Student: An aspartate at the end of a target helix is modelled accepting hydrogen bonds and forming a salt bridge while a binder phenylalanine rests against it. It belongs to a zinc-binding domain-containing protein from Frankiaceae, and the design is a 93-residue minibinder.

Target sequence: MAWYTIRRDCCGAVERIQVYGPSDTRQARANRTEMRPCPECRRQRRTVEADQAAQQAAGQADLDGLPALTGTDRQVAWALVLRDNTIKRALSLATMPGATGAHLDWLLDRICERTDAAWWIERRAGLPRDDHCWTALRTSLTDGQKAEFAALGKESRP

Starting binder: SFPDDLARSFFTIRRNAHTPELRALYRDFKALVTSYLDDVHAVARLEATGGDPDLVARLKRLAREQHAVLEVKLPRNAVIMEEVAAERRRAAQ

Co-folded model of the target and the binder:
Amino acid sequence: MAWYTIRRDCCGAVERIQVYGPSDTRQARANRTEMRPCPECRRQRRTVEADQAAQQAAGQADLDGLPALTGTDRQVAWALVLRDNTIKRALSLATMPGATGAHLDWLLDRICERTDAAWWIERRAGLPRDDHCWTALRTSLTDGQKAEFAALGKESRP
Amino acid sequence: SFPDDLARSFFTIRRNAHTPELRALYRDFKALVTSYLDDVHAVARLEATGGDPDLVARLKRLAREQHAVLEVKLPRNAVIMEEVAAERRRAAQ
């Protein structure tokens, strides 16, 4: 391990970092660290990306005429993105061979029934993937609802 | 992806198809999208099963023609949907 002084490409901030590994690899590791955004620029970038995603999801929900979500402004912004991602998942299933318009309609009704922003946020926990809310939606279905969905497949099969 | 763009446009029109004109738009767009996707899936099936290369080539040409039609309709549908959403916002005021 050795201490290196680096200057971040992203913002020009000067940092002292500890670099580990064989002595002949440490300068190259320091150089790679200079090319990566600093922790503060990374946080700012994530904030900007989150705000953009929320604005895009809100605009799309308006175009789609989706029901409003209830919660604090921060909760609603987050849940709009989570709901939009769940809709994207449902739509990708609708483009698969054998899928029917009735399956899509049914799934979207189940998605639109969930208007509490906290419901979406609470169900994103566990794994860092787009599918968390999709999985939570599926597991929240009653046995009767699962039977309804299965029956749609039988009606649509040639 | 193009199929994802089609699916979103299809969904947006469906959510807004409250007039005879918009229901006709939905019906016509649905028919085009369904035909395109059926042809794309048919090509995939034939390639996976070693189907006739000449048939595959003909279906690919048809799918490309359908793709070109849909590329024109996607931005036109987006304009119509923006107009519908704007009307809804004005009515809410």

How do they fit together?

Tutor: Structures and outcomes here are all computed, with each effect coming from a comparison of predicted interfaces rather than a measurement. That aspartate is the target's Asp64, met by Arg8, Phe11, Thr12 and Arg15 of binder helix 1. Helix 2 lies against target Thr95 to Pro97, and helix 3 reaches target Asp62 and Leu63. Each candidate is made from, and compared with, the best design so far, the baseline.

Student: What does Arg8Asn do in the binder's first helix?

Tutor: It is predicted to weaken binding greatly. Arg8 forms salt bridges with target Asp64 and Asp84 and lies against Gln60 and Leu91. With asparagine, the binder cannot be placed reliably, so the new contacts are unknown. The short, neutral side chain may fall short of arginine's partners.

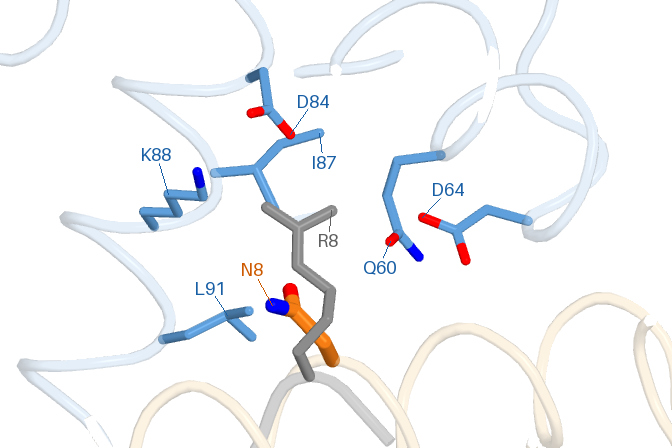
Arg8Asn, with the old side chain in gray, the new in orange, and target residues including Gln60, Asp64 and Asp84 in blue. Only one of the repeated predictions is pictured each time, with dashes for its possible hydrogen bonds; some don't hold up in repeat predictions, and the text doesn't count them.

Student: And Ser9Met, next door?

Tutor: This candidate is predicted to bind more tightly and becomes the baseline. Neither serine nor methionine consistently touches the target, and binder Phe10 loses its contact with target Leu104, so the contacts don't explain the gain. Methionine generally favors helices more than serine does, which might help.

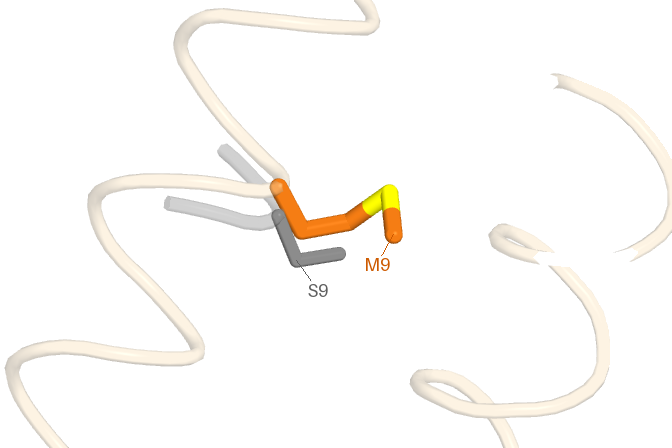
Ser9Met, with no target residue near enough to draw.

Student: What about Pro3Ile, at the start of that helix?

Tutor: Predicted binding is about the same, so proline stays. It only grazes target Thr95, whereas isoleucine settles against it, and binder Phe10 regains target Leu104. Extra packing need not bring a benefit.

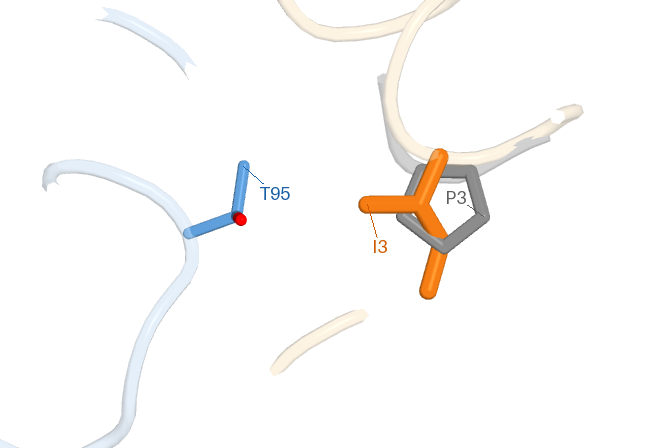
Pro3Ile beside target Thr95.

Student: How does Asp28Glu fare in binder helix 2?

Tutor: It makes no real difference to predicted binding and is set aside. The mutation keeps the negative charge and adds a methylene group, but neither acid has a lasting contact with the target.

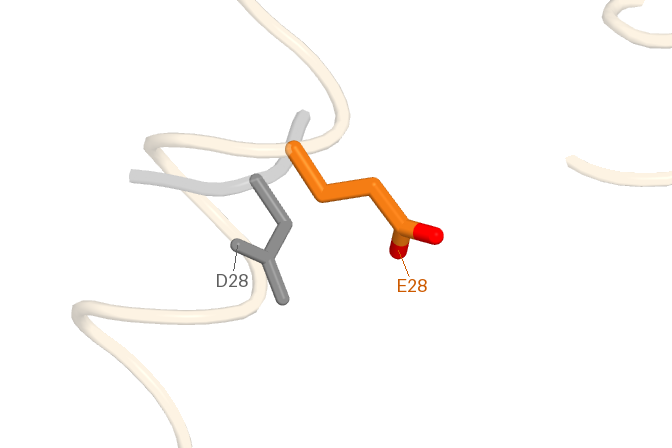
Asp28Glu, with no target residue in drawing range.

Student: What if the binder carries Arg8Ile?

Tutor: That candidate is predicted to bind far more weakly. Isoleucine rests against target Lys88, giving up arginine's salt bridges to Asp64 and Asp84 and its packing with Gln60 and Leu91. A branched hydrocarbon offers no hydrogen bonds, which probably makes it a poor match for this acidic patch.

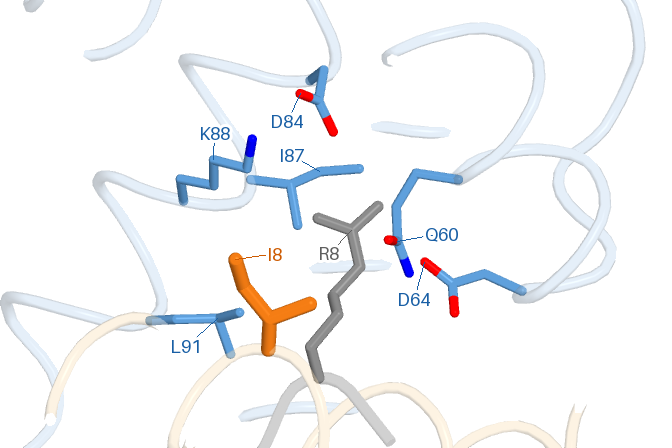
Arg8Ile among target Gln60, Asp64, Asp84, Lys88 and Leu91.

Student: Moving to binder helix 3, what about Val56Leu?

Tutor: Binding is predicted to stay level, and valine remains. Leucine is a somewhat larger hydrophobic residue, but neither side chain engages the target.

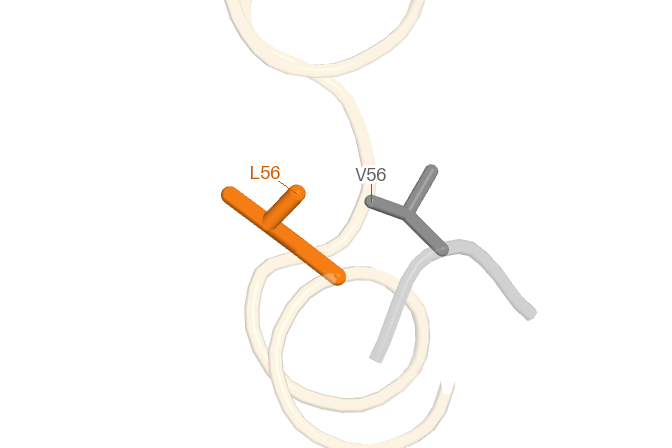
Close-up of Val56Leu, too far from the target for its residues to appear.

Student: And at the neighboring position, Leu55Glu?

Tutor: The prediction is essentially unchanged, so the baseline stands. Swapping a hydrocarbon for an acid is a big chemical change, yet it seems to matter little where neither makes steady contact with the target.

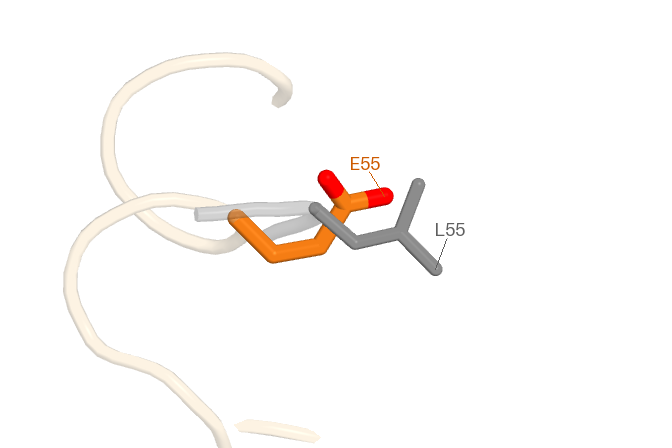
Leu55Glu, with no target residue close enough to show.

Student: What happens with Arg88Tyr, near the end of that helix?

Tutor: The mutation is predicted to weaken binding sharply. Binder Arg88 donates a hydrogen bond to the backbone of target Asp62, while the tyrosine candidate has no trustworthy modelled arrangement. A rigid, neutral ring may suit this spot less well than a flexible, positive chain.

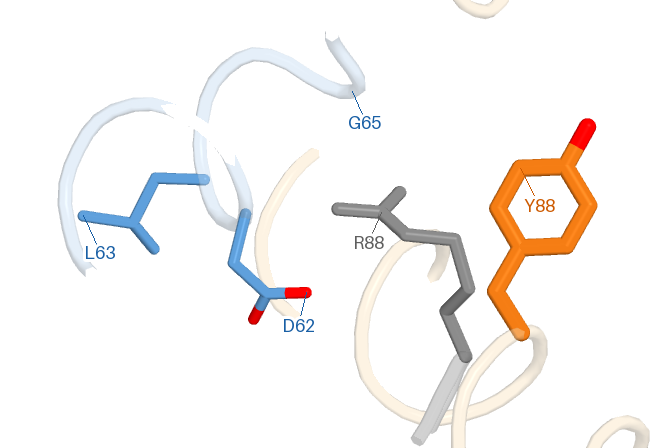
Arg88Tyr near target Asp62, Leu63 and Gly65.

Student: How about Pro20Asp, early in binder helix 2?

Tutor: It is predicted to bind about as tightly as the baseline and isn't kept. Both residues are common at the beginnings of helices, and neither holds on to the target here.

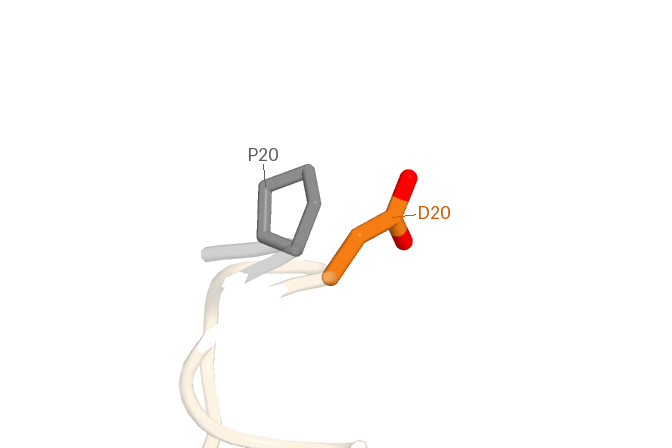
Pro20Asp, with no target residue nearby to draw.

Student: What does Asp54Glu do in helix 3?

Tutor: Predicted binding holds steady, and the binder keeps aspartate. Lengthening the acid leaves it, as before, without a regular partner on the target.

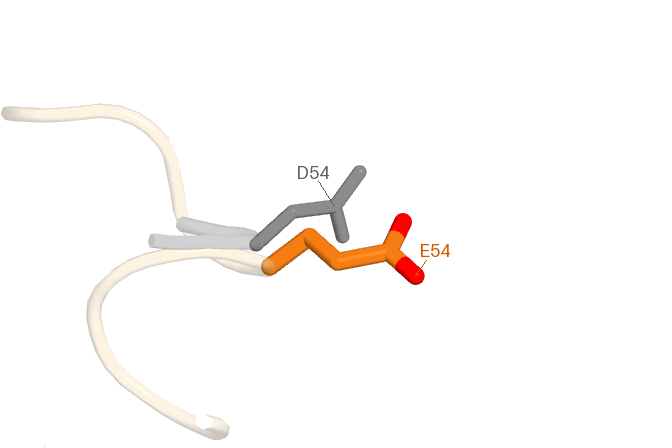
Close-up of Asp54Glu, with the target out of drawing range.

Student: And Arg89Ser, toward the binder's tail?

Tutor: No appreciable change in binding is predicted, so arginine stays. Its salt bridge with target Asp62 disappears, and serine puts nothing in its place. The bridge may contribute little, as often happens when water competes for the charges.

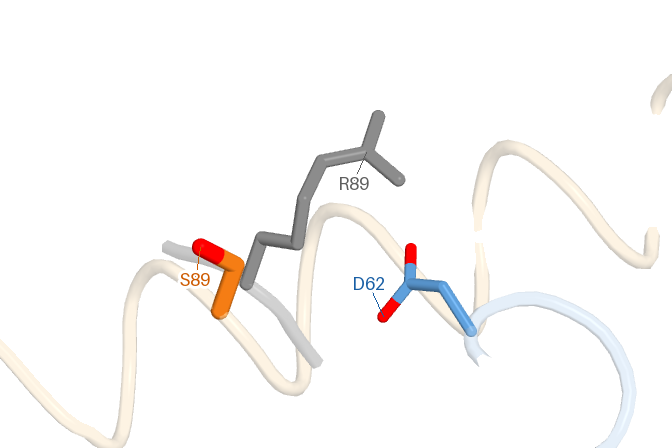
Arg89Ser beside target Asp62.

Student: Back in helix 1, what comes of Phe11Tyr?

Tutor: This candidate is predicted to bind much more weakly. Binder Phe11 nestles against target Ile87, Leu91 and Leu108, alongside Asp64. Tyrosine loses Ile87 while keeping the others. Its only addition is a hydroxyl, which gains no modelled hydrogen bond to the target, so the likely cost is a polar group crowded into a mostly hydrophobic space.

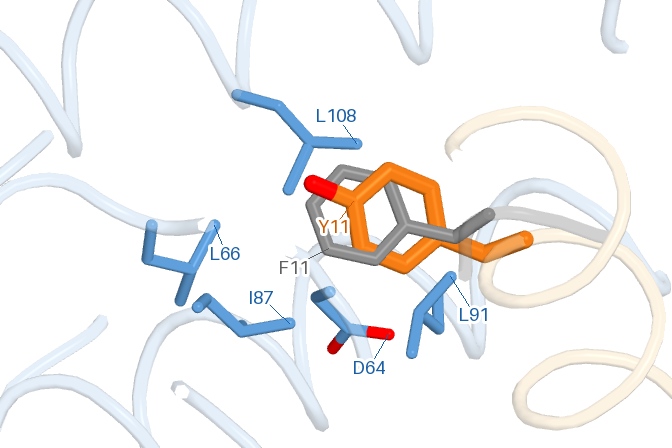
Phe11Tyr among target Asp64, Leu66, Ile87, Leu91 and Leu108.

Student: What about Phe10Lys, just before it?

Tutor: It is predicted to strengthen binding, and it joins Ser9Met in the baseline. Neither the outgoing phenylalanine nor the lysine steadily contacts the target, but other positions shift. Binder Asp4 now touches and hydrogen-bonds to target Ser92, and binder Arg15 gains a salt bridge with target Asp109, while binder Thr12 loses its hydrogen bond to target Gln60. The effect looks indirect: the helix may sit a little differently, or the added positive charge may complement the acidic site.

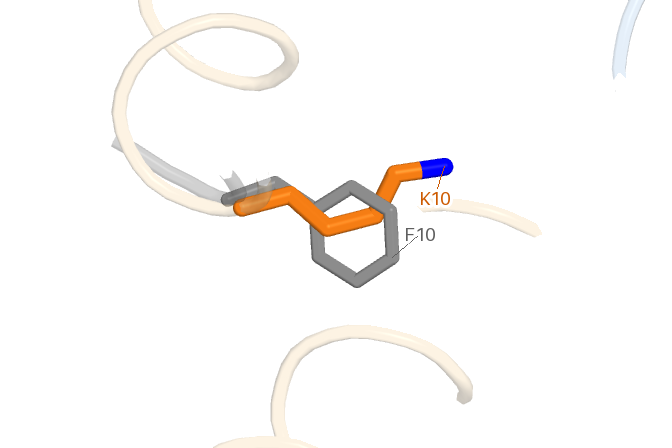
Phe10Lys, with no target residue close enough to be included.

Student: What does Arg88Tyr do on this baseline?

Tutor: Here too it is predicted to weaken binding severely. The hydrogen bond to the target's Asp62 backbone goes, and tyrosine finds no stable partner. Binder Ala85 also parts from target Asp62, and binder Asp4 from target Ser92, suggesting a disturbance that spreads beyond helix 3.

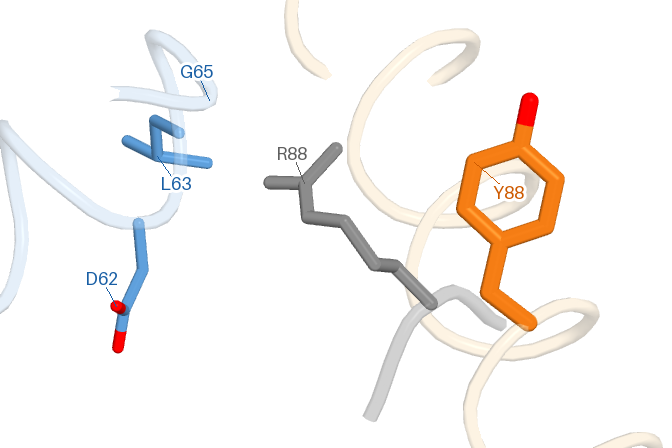
Arg88Tyr shown with target Asp62, Leu63 and Gly65.

Student: And Arg88Lys at the same binder position?

Tutor: Predicted binding is comparable, and arginine is retained. Lysine also lacks the backbone hydrogen bond, merely brushing target Gly65, and binder Ala85 again loses target Asp62. Those losses alone therefore can't explain the tyrosine result. Positive charge or flexibility, which lysine shares with arginine, is more likely what counts.

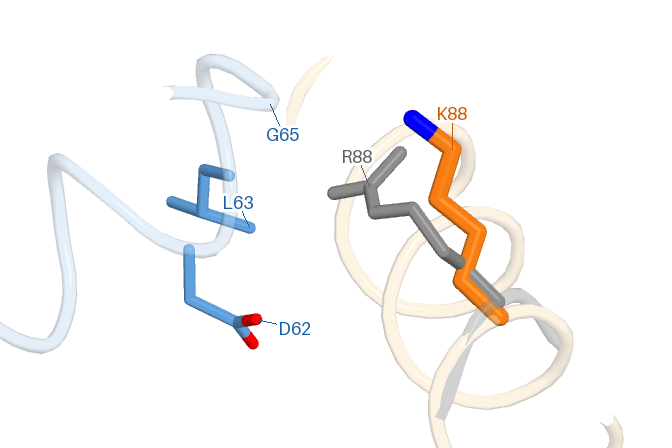
Arg88Lys near target Asp62, Leu63 and Gly65.

Student: How does Pro3Lys fare in helix 1?

Tutor: It leaves predicted binding much as it is and isn't carried forward. In this baseline proline lies against target Thr95, and so does lysine. Binder Arg15 picks up target Cys112, while binder Asp4 loses target Ser92 and binder Leu37 loses target Thr95. These changes may offset one another, or each may be minor.

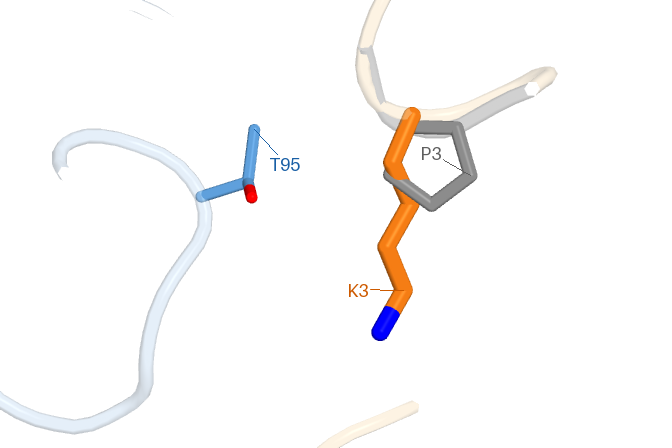
Pro3Lys next to target Thr95.

Student: What is the outcome of Arg8His in the binder?

Tutor: This candidate is predicted to bind about equally well, so the baseline stands. Histidine gives up arginine's salt bridges but hydrogen-bonds to target Gln60 and Asp64 and fits against Gln60, Lys88 and Leu91. Elsewhere, binder Ala85 loses target Asp62. Set beside asparagine and isoleucine, this suggests that a polar link to Asp64 plus packing matters more than charge itself, although those mutations belong to earlier baselines.

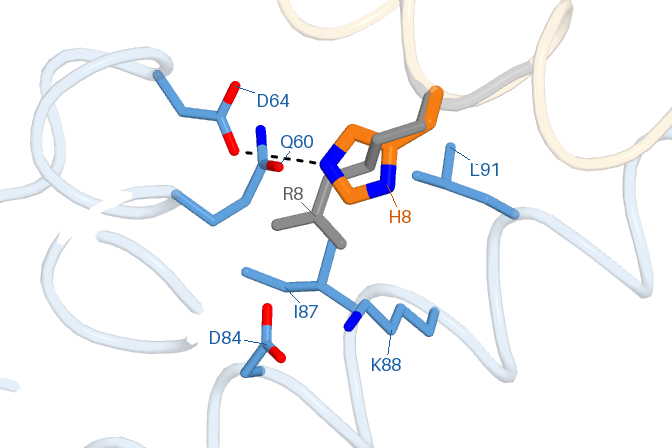
Arg8His among target Gln60, Asp64, Asp84, Lys88 and Leu91.

Student: And Thr12Tyr, a turn along the helix?

Tutor: A large weakening of binding is predicted. Binder Thr12 tucks against target Leu63 and hydrogen-bonds to Asp64. The tyrosine candidate yields no dependable placement, so any explanation is tentative, but its ring is probably too bulky, and holds its hydroxyl too far out, to do threonine's job.

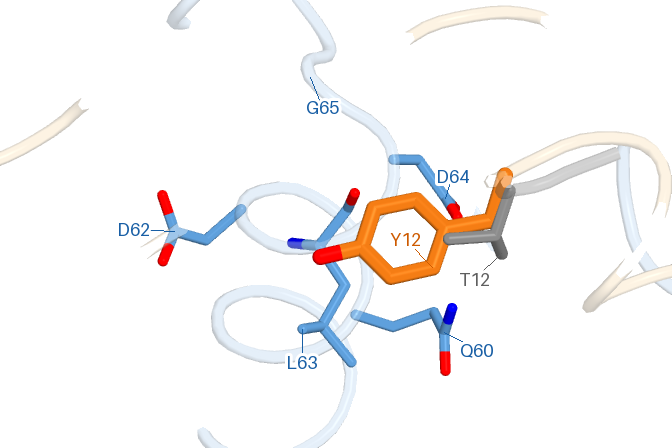
Thr12Tyr laid onto the earlier design's pose, with target Gln60, Asp62, Leu63, Asp64 and Gly65.

Student: Which design comes out best overall?

Tutor: The one carrying Ser9Met and Phe10Lys. It is predicted to bind far more tightly than the starting binder, and its interface is modelled with confidence.

Final binder: SFPDDLARMKFTIRRNAHTPELRALYRDFKALVTSYLDDVHAVARLEATGGDPDLVARLKRLAREQHAVLEVKLPRNAVIMEEVAAERRRAAQ

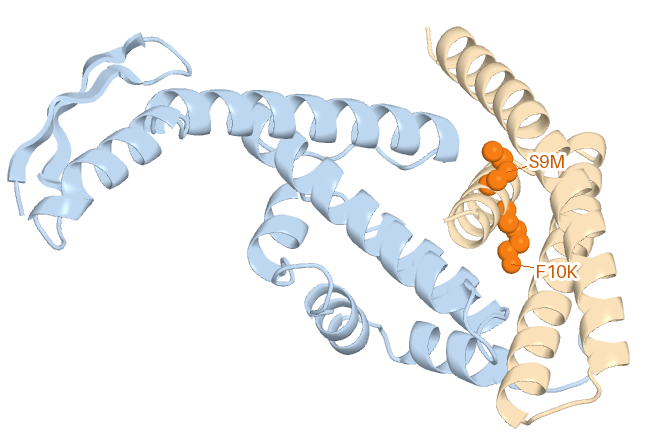
The whole final complex, with the target pale blue, the binder pale orange, and the Ser9Met and Phe10Lys side chains as orange spheres.

Student: So what does this target want from a binder?

Tutor: The predictions favor a first helix that places a nonpolar ring among polar and positive side chains. Binder Phe11 covers target Ile87, Leu91 and Leu108, where even an added hydroxyl is disfavored. Binder position 8 does best with arginine or histidine, which reach target Asp64 while packing against Gln60 and Leu91, and position 12 favors the small, hydrogen-bonding threonine. In helix 3, position 88 suits a flexible, positive arginine or lysine, whereas the salt bridge from position 89 appears dispensable.

Binder Arg14 and Arg15 pair with the acidic patch at target Asp105 and Asp109, and binder Leu37 and His41 cover target Thr95 to Pro97, though no mutation tests their importance. Positions beside the interface deserve attention too, since methionine at 9 and lysine at 10 are favored without steady contacts of their own. The predictions argue against asparagine or isoleucine at binder position 8, and against tyrosine at 11, 12 or 88.